Engineer: The target is a putative bacterial pterin-4-alpha-carbinolamine dehydratase, with this sequence: MGKVQPLSRSEVDDALKGMKDWRLENDSLKAVFTFKDFKNAFDFMRKVAQIAEEMNHHPAWSNVYNKVTFALYTHDAGNKVSEKDVALARRVSGLLQAS

The starting nanobody, numbered sequentially like the target, is: QWQLVESGGGLVQAGGSLRLSCTASGRTISRYMMGWYRQTAGNEREWVAYIDDDGDTNYADSVKGRFTISRDNAKNTVYLQMNSLKPEDTAVYYCAAAAPGVISLMKNGRPDSWGQGTPVTVSS

Backbone model:
């Protein structure tokens, strides 16, 4: 079974060019999303949980009232950013598009 | 598709007032958070105000008490009433639309749609 390779700094920087919600900080992809109220924040988290199960890749995250905070990294990549984190970040941001 | 068209900008003396309008076509605004941004040359767009689909409003500190955002869903239009204008309010003003209930989309410069902008110049 192969290990997950961490992305280089330049690879992360390239990925972030299309991901305005996310930044690289302390070897993790970080974001904070603010909602109108707790119900909206929790509904968003329920959808993220489904994506995390589909990908078998789960975020380090927290919720306080109307805010949801993310730190995405991959344990098997030395606790650094991998393609799994970039993919999850894109899916998470996609949940916020109006339809 | 969405089109957001701003109007009402112009030249006004300090202390004066202007009312900006933003009319949408292609979709109705009733399901959207609507807002205003402004931009001066060489700077990123700055959030000014939003009004959610249920009528809740919020304002940037620099305009509180002077600006009022409102919406008329029947006319598919959002307004920005700007009173007690100052030279530092000089900017191009942009209308924006975003998903309801997600404050960070509107305030962090990531709305779904932008208007073309309407320039406002406040002379001393």
């Amino acid at each position: 079974m192969g290990k997950v390779q961490p992305l280089s700094r330049s690879e992360v920087d390239d990925a972030l060019k299309g991901m305005k919600d996310w930044r690289l900080e302390n070897d993790s992809l970080k974001a904070v999303f603010t909602f109108k109220d707790f119900k909206n924040a929790f509904d968003f988290m329920r959808k993220v949980a489904q994506i995390a199960e589909e990908m078998n890749h789960h975020p380090a995250w927290s919720n306080v009232y109307n805010k949801v905070t993310f730190a995405l990294y991959t344990h098997d990549a030395g606790n650094k950013v991998s393609e799994k984190d970039v993919a999850l970040a894109r899916r998470v941001s996609g949940l916020l598009q109006a339809s | 598709q969405w089109q957001l068209v701003e109007s009402g900008g112009g030249l006004v003396q300090a202390g004066g007032s202007l009312r900006l309008s933003c009319t949408a076509s292609g979709r109705t605004i009733s399901r959207y958070m609507m807002g205003w941004y402004r931009q001066t040359a060489g700077n990123e767009r700055e959030w000014v105000a939003y009004i959610d689909d249920d009528g809740d409003t919020n304002y940037a500190d620099s305009v509180k008490g002077r600006f009022t955002i409102s919406r008329d869903n029947a006319k598919n239009t959002v307004y920005l009433q700007m009173n007690s204008l100052k030279p530092e309010d000089t900017a191009v003003y942009y209308c924006a639309a975003a998903a309801p209930g997600v404050i960070s989309l509107m305030k962090n410069g990531r709305p779904d749609s932008w208007g073309q902008g309407t320039p406002v110049t406040v002379s001393s």

Analyst: Every structure and binding outcome here comes from prediction rather than measurement.

Engineer: The first step changes the binder's R to Q at position 31, D to R at 52 and I to L at 103. On the target, R31 hydrogen-bonds to the S99 backbone, D52 salt-bridges K36, and I103 lies along T34, F35 and K36, pairing backbones with T34. What happens?

Analyst: Computed binding goes down, and no reliable pose emerges. A positive arginine facing target K36 is a plausible cause, though the replacements aren't separated. The starting design remains the template, the best design so far.

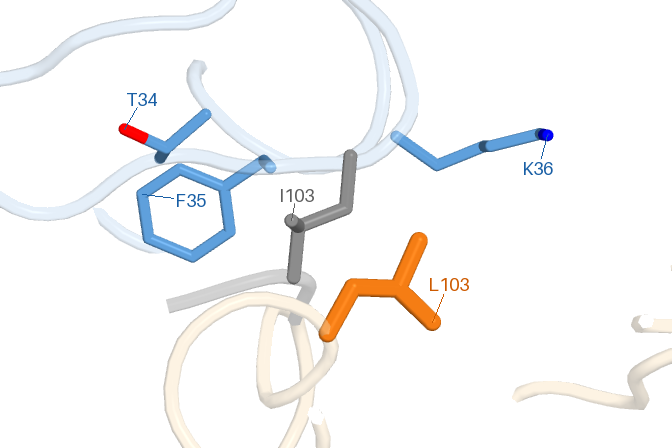
I to L at binder position 103 beside target T34, F35 and K36, with the old side chain gray, the new one orange and target residues blue. Each close-up shows one of several predicted models, with close polar atoms joined by dashes; only those that persist from model to model count as bonds in the text.

Engineer: What about D to S at position 52 and D to Y at 53? Only D52 has a steady partner, target K36.

Analyst: Down goes computed binding, with the nanobody's placement uncertain. Both replacements remove negative charge, which probably weakens the attraction to that lysine.

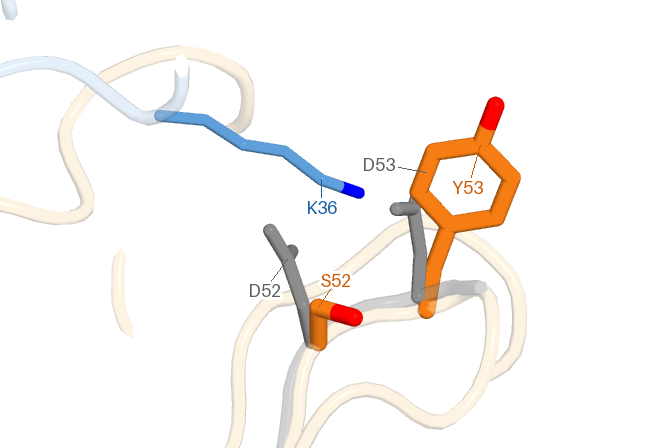
D to Y at 53 and D to S at 52, overlaid on the earlier pose near target K36.

Engineer: Next come D to P at position 52 and S to R at 104. D52 pairs with target K36, while S104 rests against target F33 and T34 and hydrogen-bonds to the latter's backbone.

Analyst: Computed binding goes down, leaving no trustworthy contacts to read. Proline cannot keep the salt bridge, and arginine may be too large to lie against the target strand.

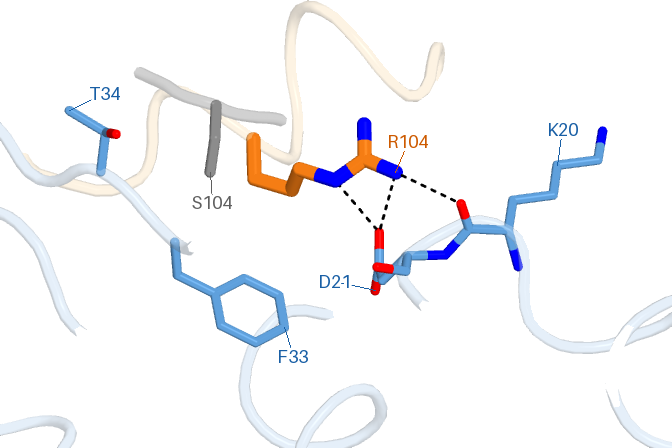
S to R at 104, with target K20, D21, F33 and T34.

Engineer: And I to V at position 29 with A to G at 98? Neither binder residue touches the target consistently.

Analyst: Computed binding goes up, and both replacements enter the template. V29 has no steady contact and G98 only grazes target A98, but binder D53 gains a salt bridge to target K36, and binder D112 now meets target Q97. The smaller residues may help indirectly, by letting the loops settle.

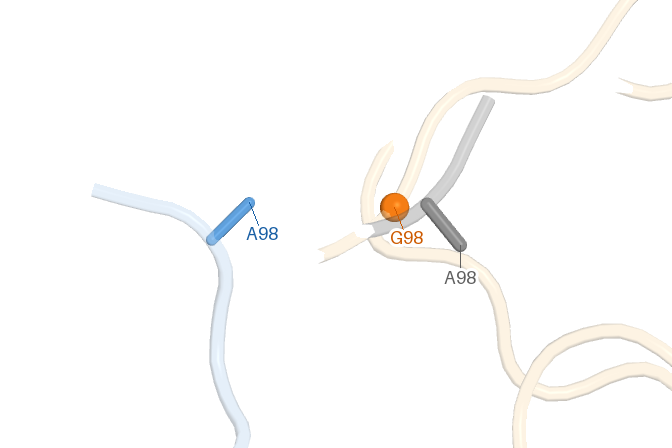
A to G at binder position 98, near target A98.

Engineer: From that template, take G to W at position 98 and A to L at 99. G98 brushes target A98, and A99 sits against it.

Analyst: That sends computed binding far down, without a dependable pose. Two bulkier neighbours could crowd the start of CDR3, the main binding loop.

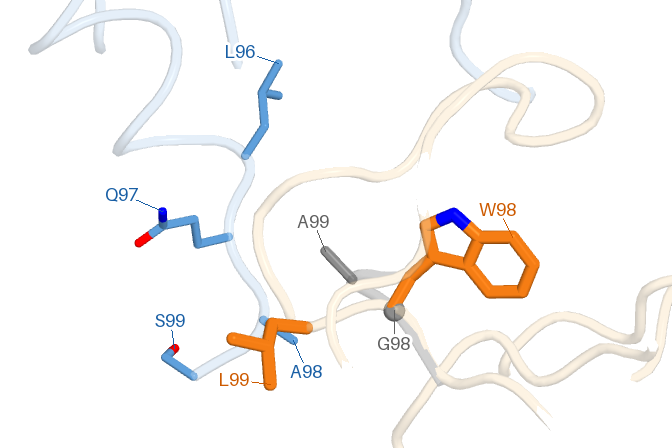
A to L at 99 and G to W at 98, overlaid on the earlier pose beside target L96 through S99.

Engineer: How about D to Q at position 53 and V to W at 102? D53 bridges to target K36, and V102 nestles against target F35 and L96.

Analyst: Computed binding goes down steeply, and the pose is unresolved. Tryptophan may overfill a hydrophobic patch that suits valine, though the lost charge could matter too.

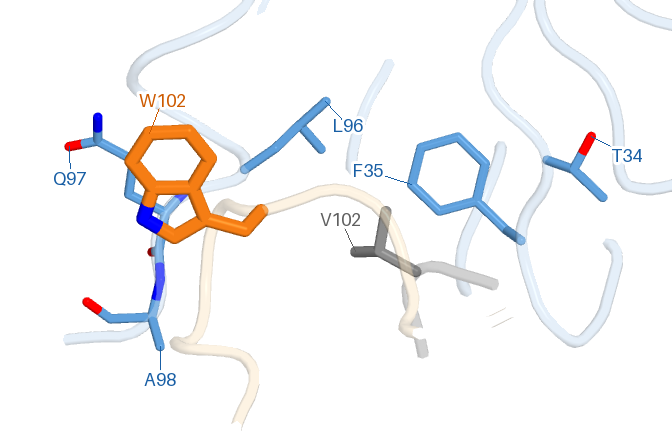
V to W at 102, overlaid on the earlier pose among target T34, F35, L96, Q97 and A98.

Engineer: Now R to K at position 27 and Y to W at 32. R27 skims target A98 and S99, while Y32 leans on both and hydrogen-bonds to the S99 backbone.

Analyst: Here computed binding goes down. Both replacements preserve their chemical class, and without a clear pose the contacts offer no explanation.

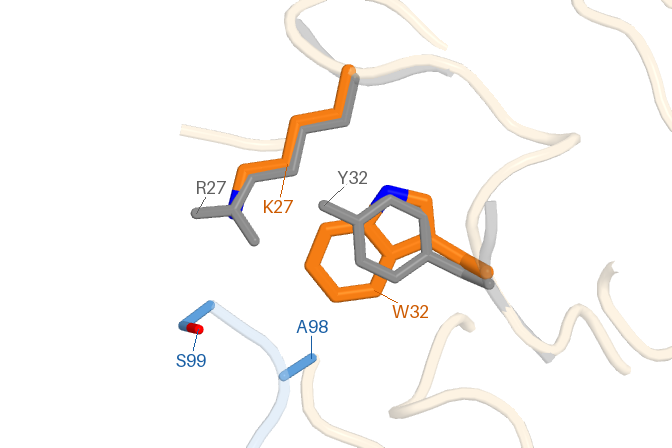
Y to W at 32 and R to K at 27, near target A98 and S99.

Engineer: Suppose we combine D to G at position 52, S to G at 104 and R to Q at 110. In the template, D52 holds target K36, S104 lines target F33 and T34, and R110 touches target K20.

Analyst: Computed binding goes a long way down, with no settled placement. The glycines remove a carboxylate and a hydroxyl and may loosen their loops, but no single replacement can be blamed.

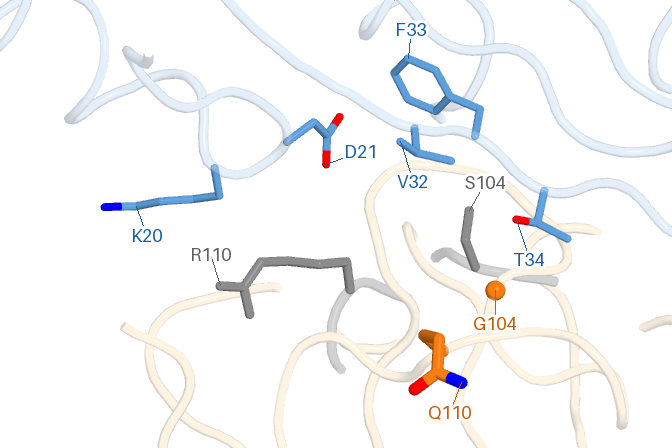
S to G at 104 and R to Q at 110, with target K20, D21, V32, F33 and T34.

Engineer: What of Y to N at position 32, D to Q at 54 and L to W at 105? Y32 contacts target A98 and S99, D54 salt-bridges target K36, and L105 touches target L96.

Analyst: Computed binding holds about level, so the template stays. N32 keeps the contact with target A98 and the hydrogen bond to S99, while Q54 and W105 have no steady partners. Binder D56 takes over from D53 at target K36. Binder W2 and R27 settle against target A98 and S99 respectively, as binder A99 and R110 lose their contacts. The gains may offset the losses.

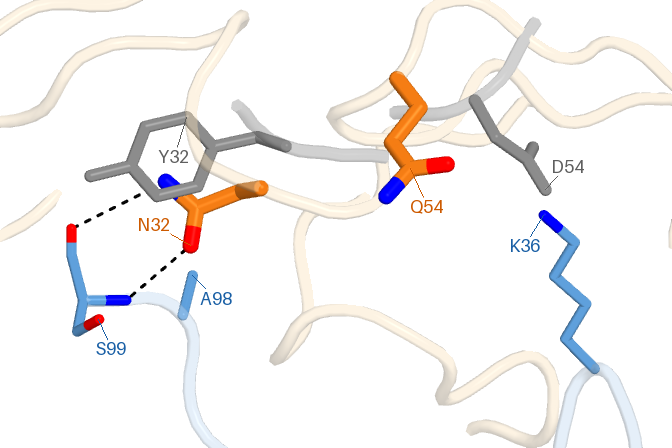
Y to N at 32 and D to Q at 54, with target K36, A98 and S99.

Engineer: Then G to A at position 98 and A to L at 99, where both old residues adjoin target A98?

Analyst: Computed binding goes down sharply, and the pose is uncertain. Alanine merely restores the starting residue, which casts suspicion on the branched leucine, though this also undoes part of the earlier improving step.

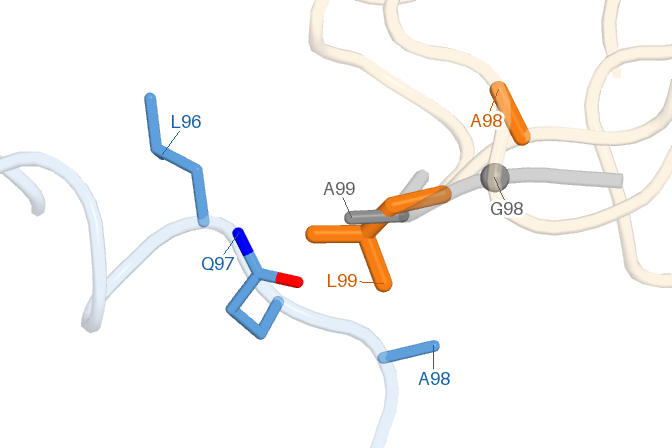
A to L at 99 and G to A at 98, beside target L96, Q97 and A98.

Engineer: Another step repeats G to A at position 98 and A to L at 99, adding L to N at 105, where leucine touches target L96.

Analyst: Again computed binding goes far down from the template, with no reliable contacts. Asparagine doesn't rescue the pair, which probably accounts for the fall.

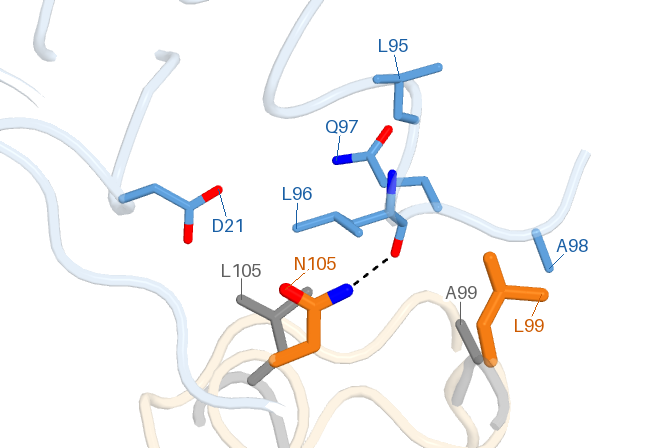
A to L at 99 and L to N at 105, with target D21 and L95 through A98.

Engineer: Consider R to L at position 27, S to I at 104 and R to E at 110. R27 grazes target A98 and S99, S104 hydrogen-bonds to target T34, and R110 meets target K20.

Analyst: Computed binding goes down. The nanobody shifts, and none of the new residues makes steady contact. Target K36 gains contacts with binder D52 and D56 but loses D53, while binder A99 and L105 let go of target A98 and L96. Branched isoleucine may fit poorly against the strand, and glutamate may be repelled by target D21.

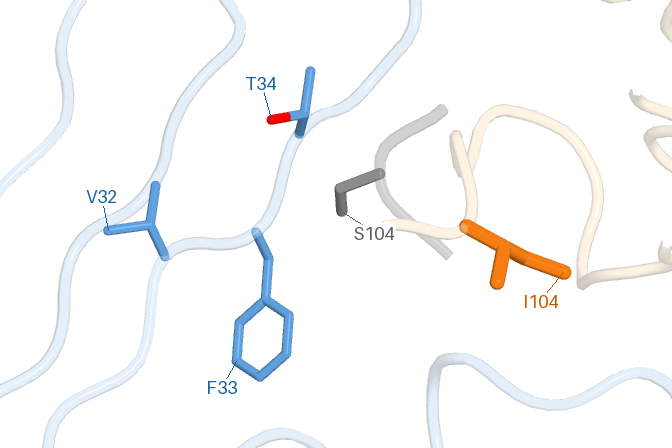
S to I at 104, beside target V32, F33 and T34.

Engineer: What follows from A to N at position 99, G to E at 101 and S to Q at 104? A99 touches target A98, while G101 and S104 pair backbones with target K36 and T34 respectively.

Analyst: Computed binding goes down heavily, and no clear pose remains. Larger side chains at 101 and 104 could disrupt the close approach that backbone pairing needs.

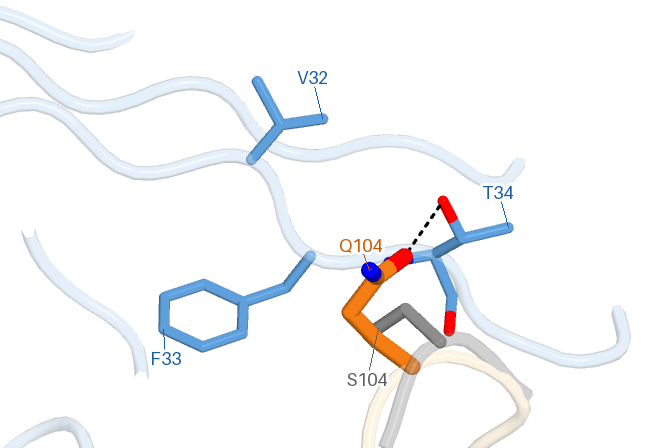
S to Q at 104, beside target V32, F33 and T34.

Engineer: Next, V to L at position 102 and D to Y at 112. V102 sits against target F35 and L96. D112 contacts target Q97 and A98, hydrogen-bonding to the latter's backbone.

Analyst: Computed binding goes down by a wide margin. The placement is unreliable, but tyrosine may spoil a compact polar contact, or leucine may fit less neatly than valine.

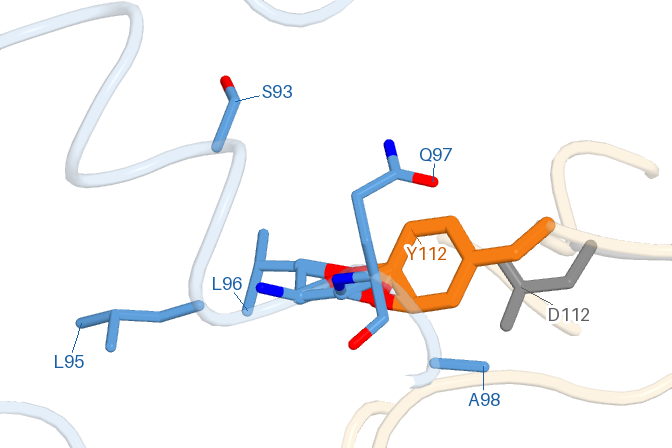
D to Y at 112, with target S93 and L95 through A98.

Engineer: And D to R at both positions 52 and 112? The first aspartate faces target K36, the second target Q97 and A98.

Analyst: With both charges reversed, computed binding goes far down and the pose is indeterminate. Repulsion from target K36 and loss of the hydrogen bond to target A98 are both plausible.

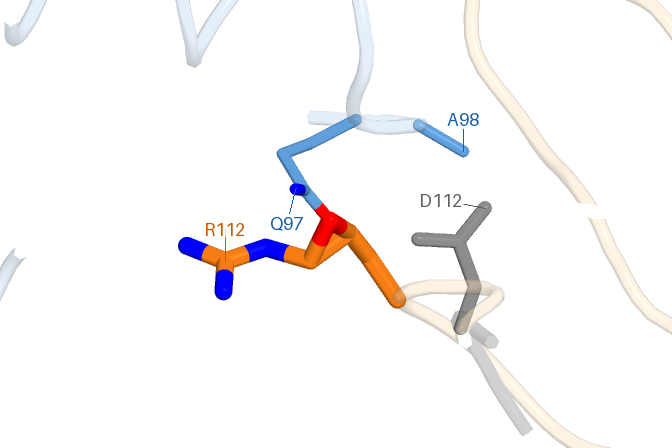
D to R at 112, near target Q97 and A98.

Engineer: How do R to A at position 27 and S to L at 104 fare? R27 lightly touches the target's last two residues, and S104 lies along target F33 and T34.

Analyst: Computed binding goes down markedly, with no convincing pose. Every step replacing S104 loses ground, which suggests its small size and hydroxyl both matter, although it never changes alone.

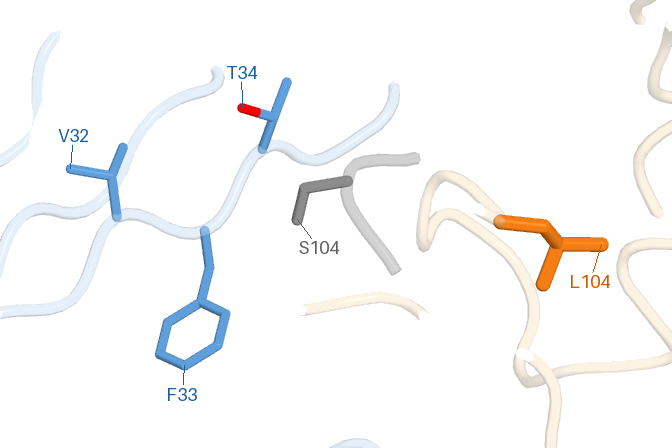
S to L at 104, overlaid on the earlier pose beside target V32, F33 and T34.

Engineer: Now M to L at position 33, A to K at 99 and L to Q at 105. M33 has no steady contact, A99 touches target A98, and L105 touches target L96.

Analyst: Computed binding goes up substantially, and all three join the template. K99 stretches along target L95, L96, Q97 and A98. Q105 keeps the contact with target L96 and adds a hydrogen bond to target D21, while L33 has no steady partner. Lysine's long, unbranched chain may follow this surface better than leucine or asparagine can, though no replacement earns the credit alone.

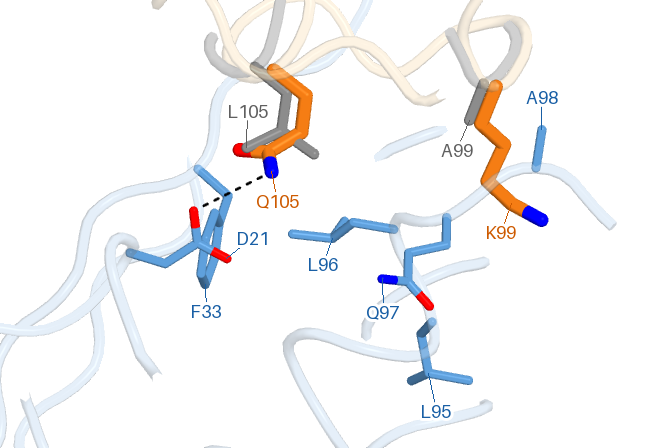
A to K at 99 and L to Q at 105, with target D21, F33 and L95 through A98.

Engineer: From there, take Q to D at position 105, R to Y at 110 and D to Y at 112. Q105 contacts target D21 and L96, R110 touches target K20 and salt-bridges D21, and D112 meets target Q97 and A98.

Analyst: Computed binding goes down steeply, and the new contacts are uncertain. Target D21 would lose a positive partner and gain a negative neighbour, which probably hurts, and tyrosine at 112 may add to the damage.

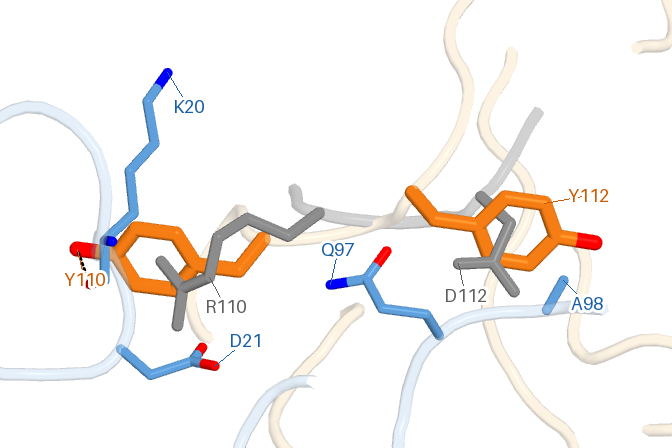
R to Y at 110 and D to Y at 112, with target K20, D21, Q97 and A98.

Engineer: Which design comes out best overall?

Analyst: The template carrying V29, L33, G98, K99 and Q105. Its computed binding is far above the start's, and its predicted interface is moderately confident. Its sequence is: QWQLVESGGGLVQAGGSLRLSCTASGRTVSRYLMGWYRQTAGNEREWVAYIDDDGDTNYADSVKGRFTISRDNAKNTVYLQMNSLKPEDTAVYYCAAGKPGVISQMKNGRPDSWGQGTPVTVSS

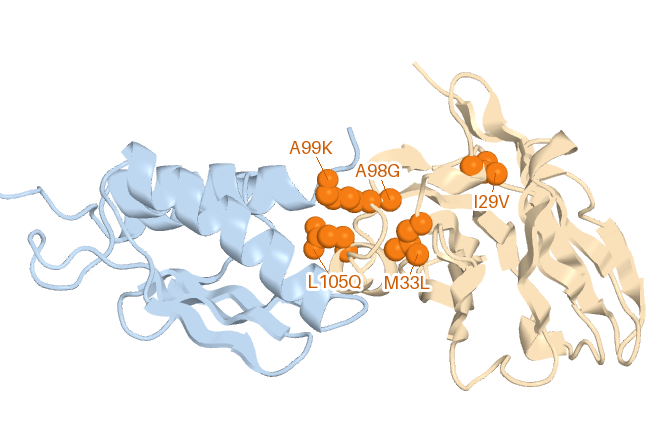
The whole final complex, with the target pale blue, the binder pale orange and side chains that differ from the start as orange spheres.

Engineer: So what does this target want from a binder?

Analyst: The predictions favor a CDR3 whose G101, I103 and S104 pair backbones with target T34 and K36, with a compact hydrophobic V102 against target F35 and L96. They favor acidic residues facing target K36, especially binder D52, while D54 appears more negotiable. Target D21 suits a neutral hydrogen-bonding Q105 and a positive R110. Along the target's tail, they favor a long, flexible K99 next to a tiny G98, with D112 bonding to the target backbone and tyrosine, or possibly asparagine, at binder position 32.

Because the replacements come in groups, each preference is an inference. With that caution, the predictions argue against removing the binder's acids at 52 or 112, replacing S104, adding bulk at 98, 101 or 102, putting leucine at 99, or bringing negative charge near target D21.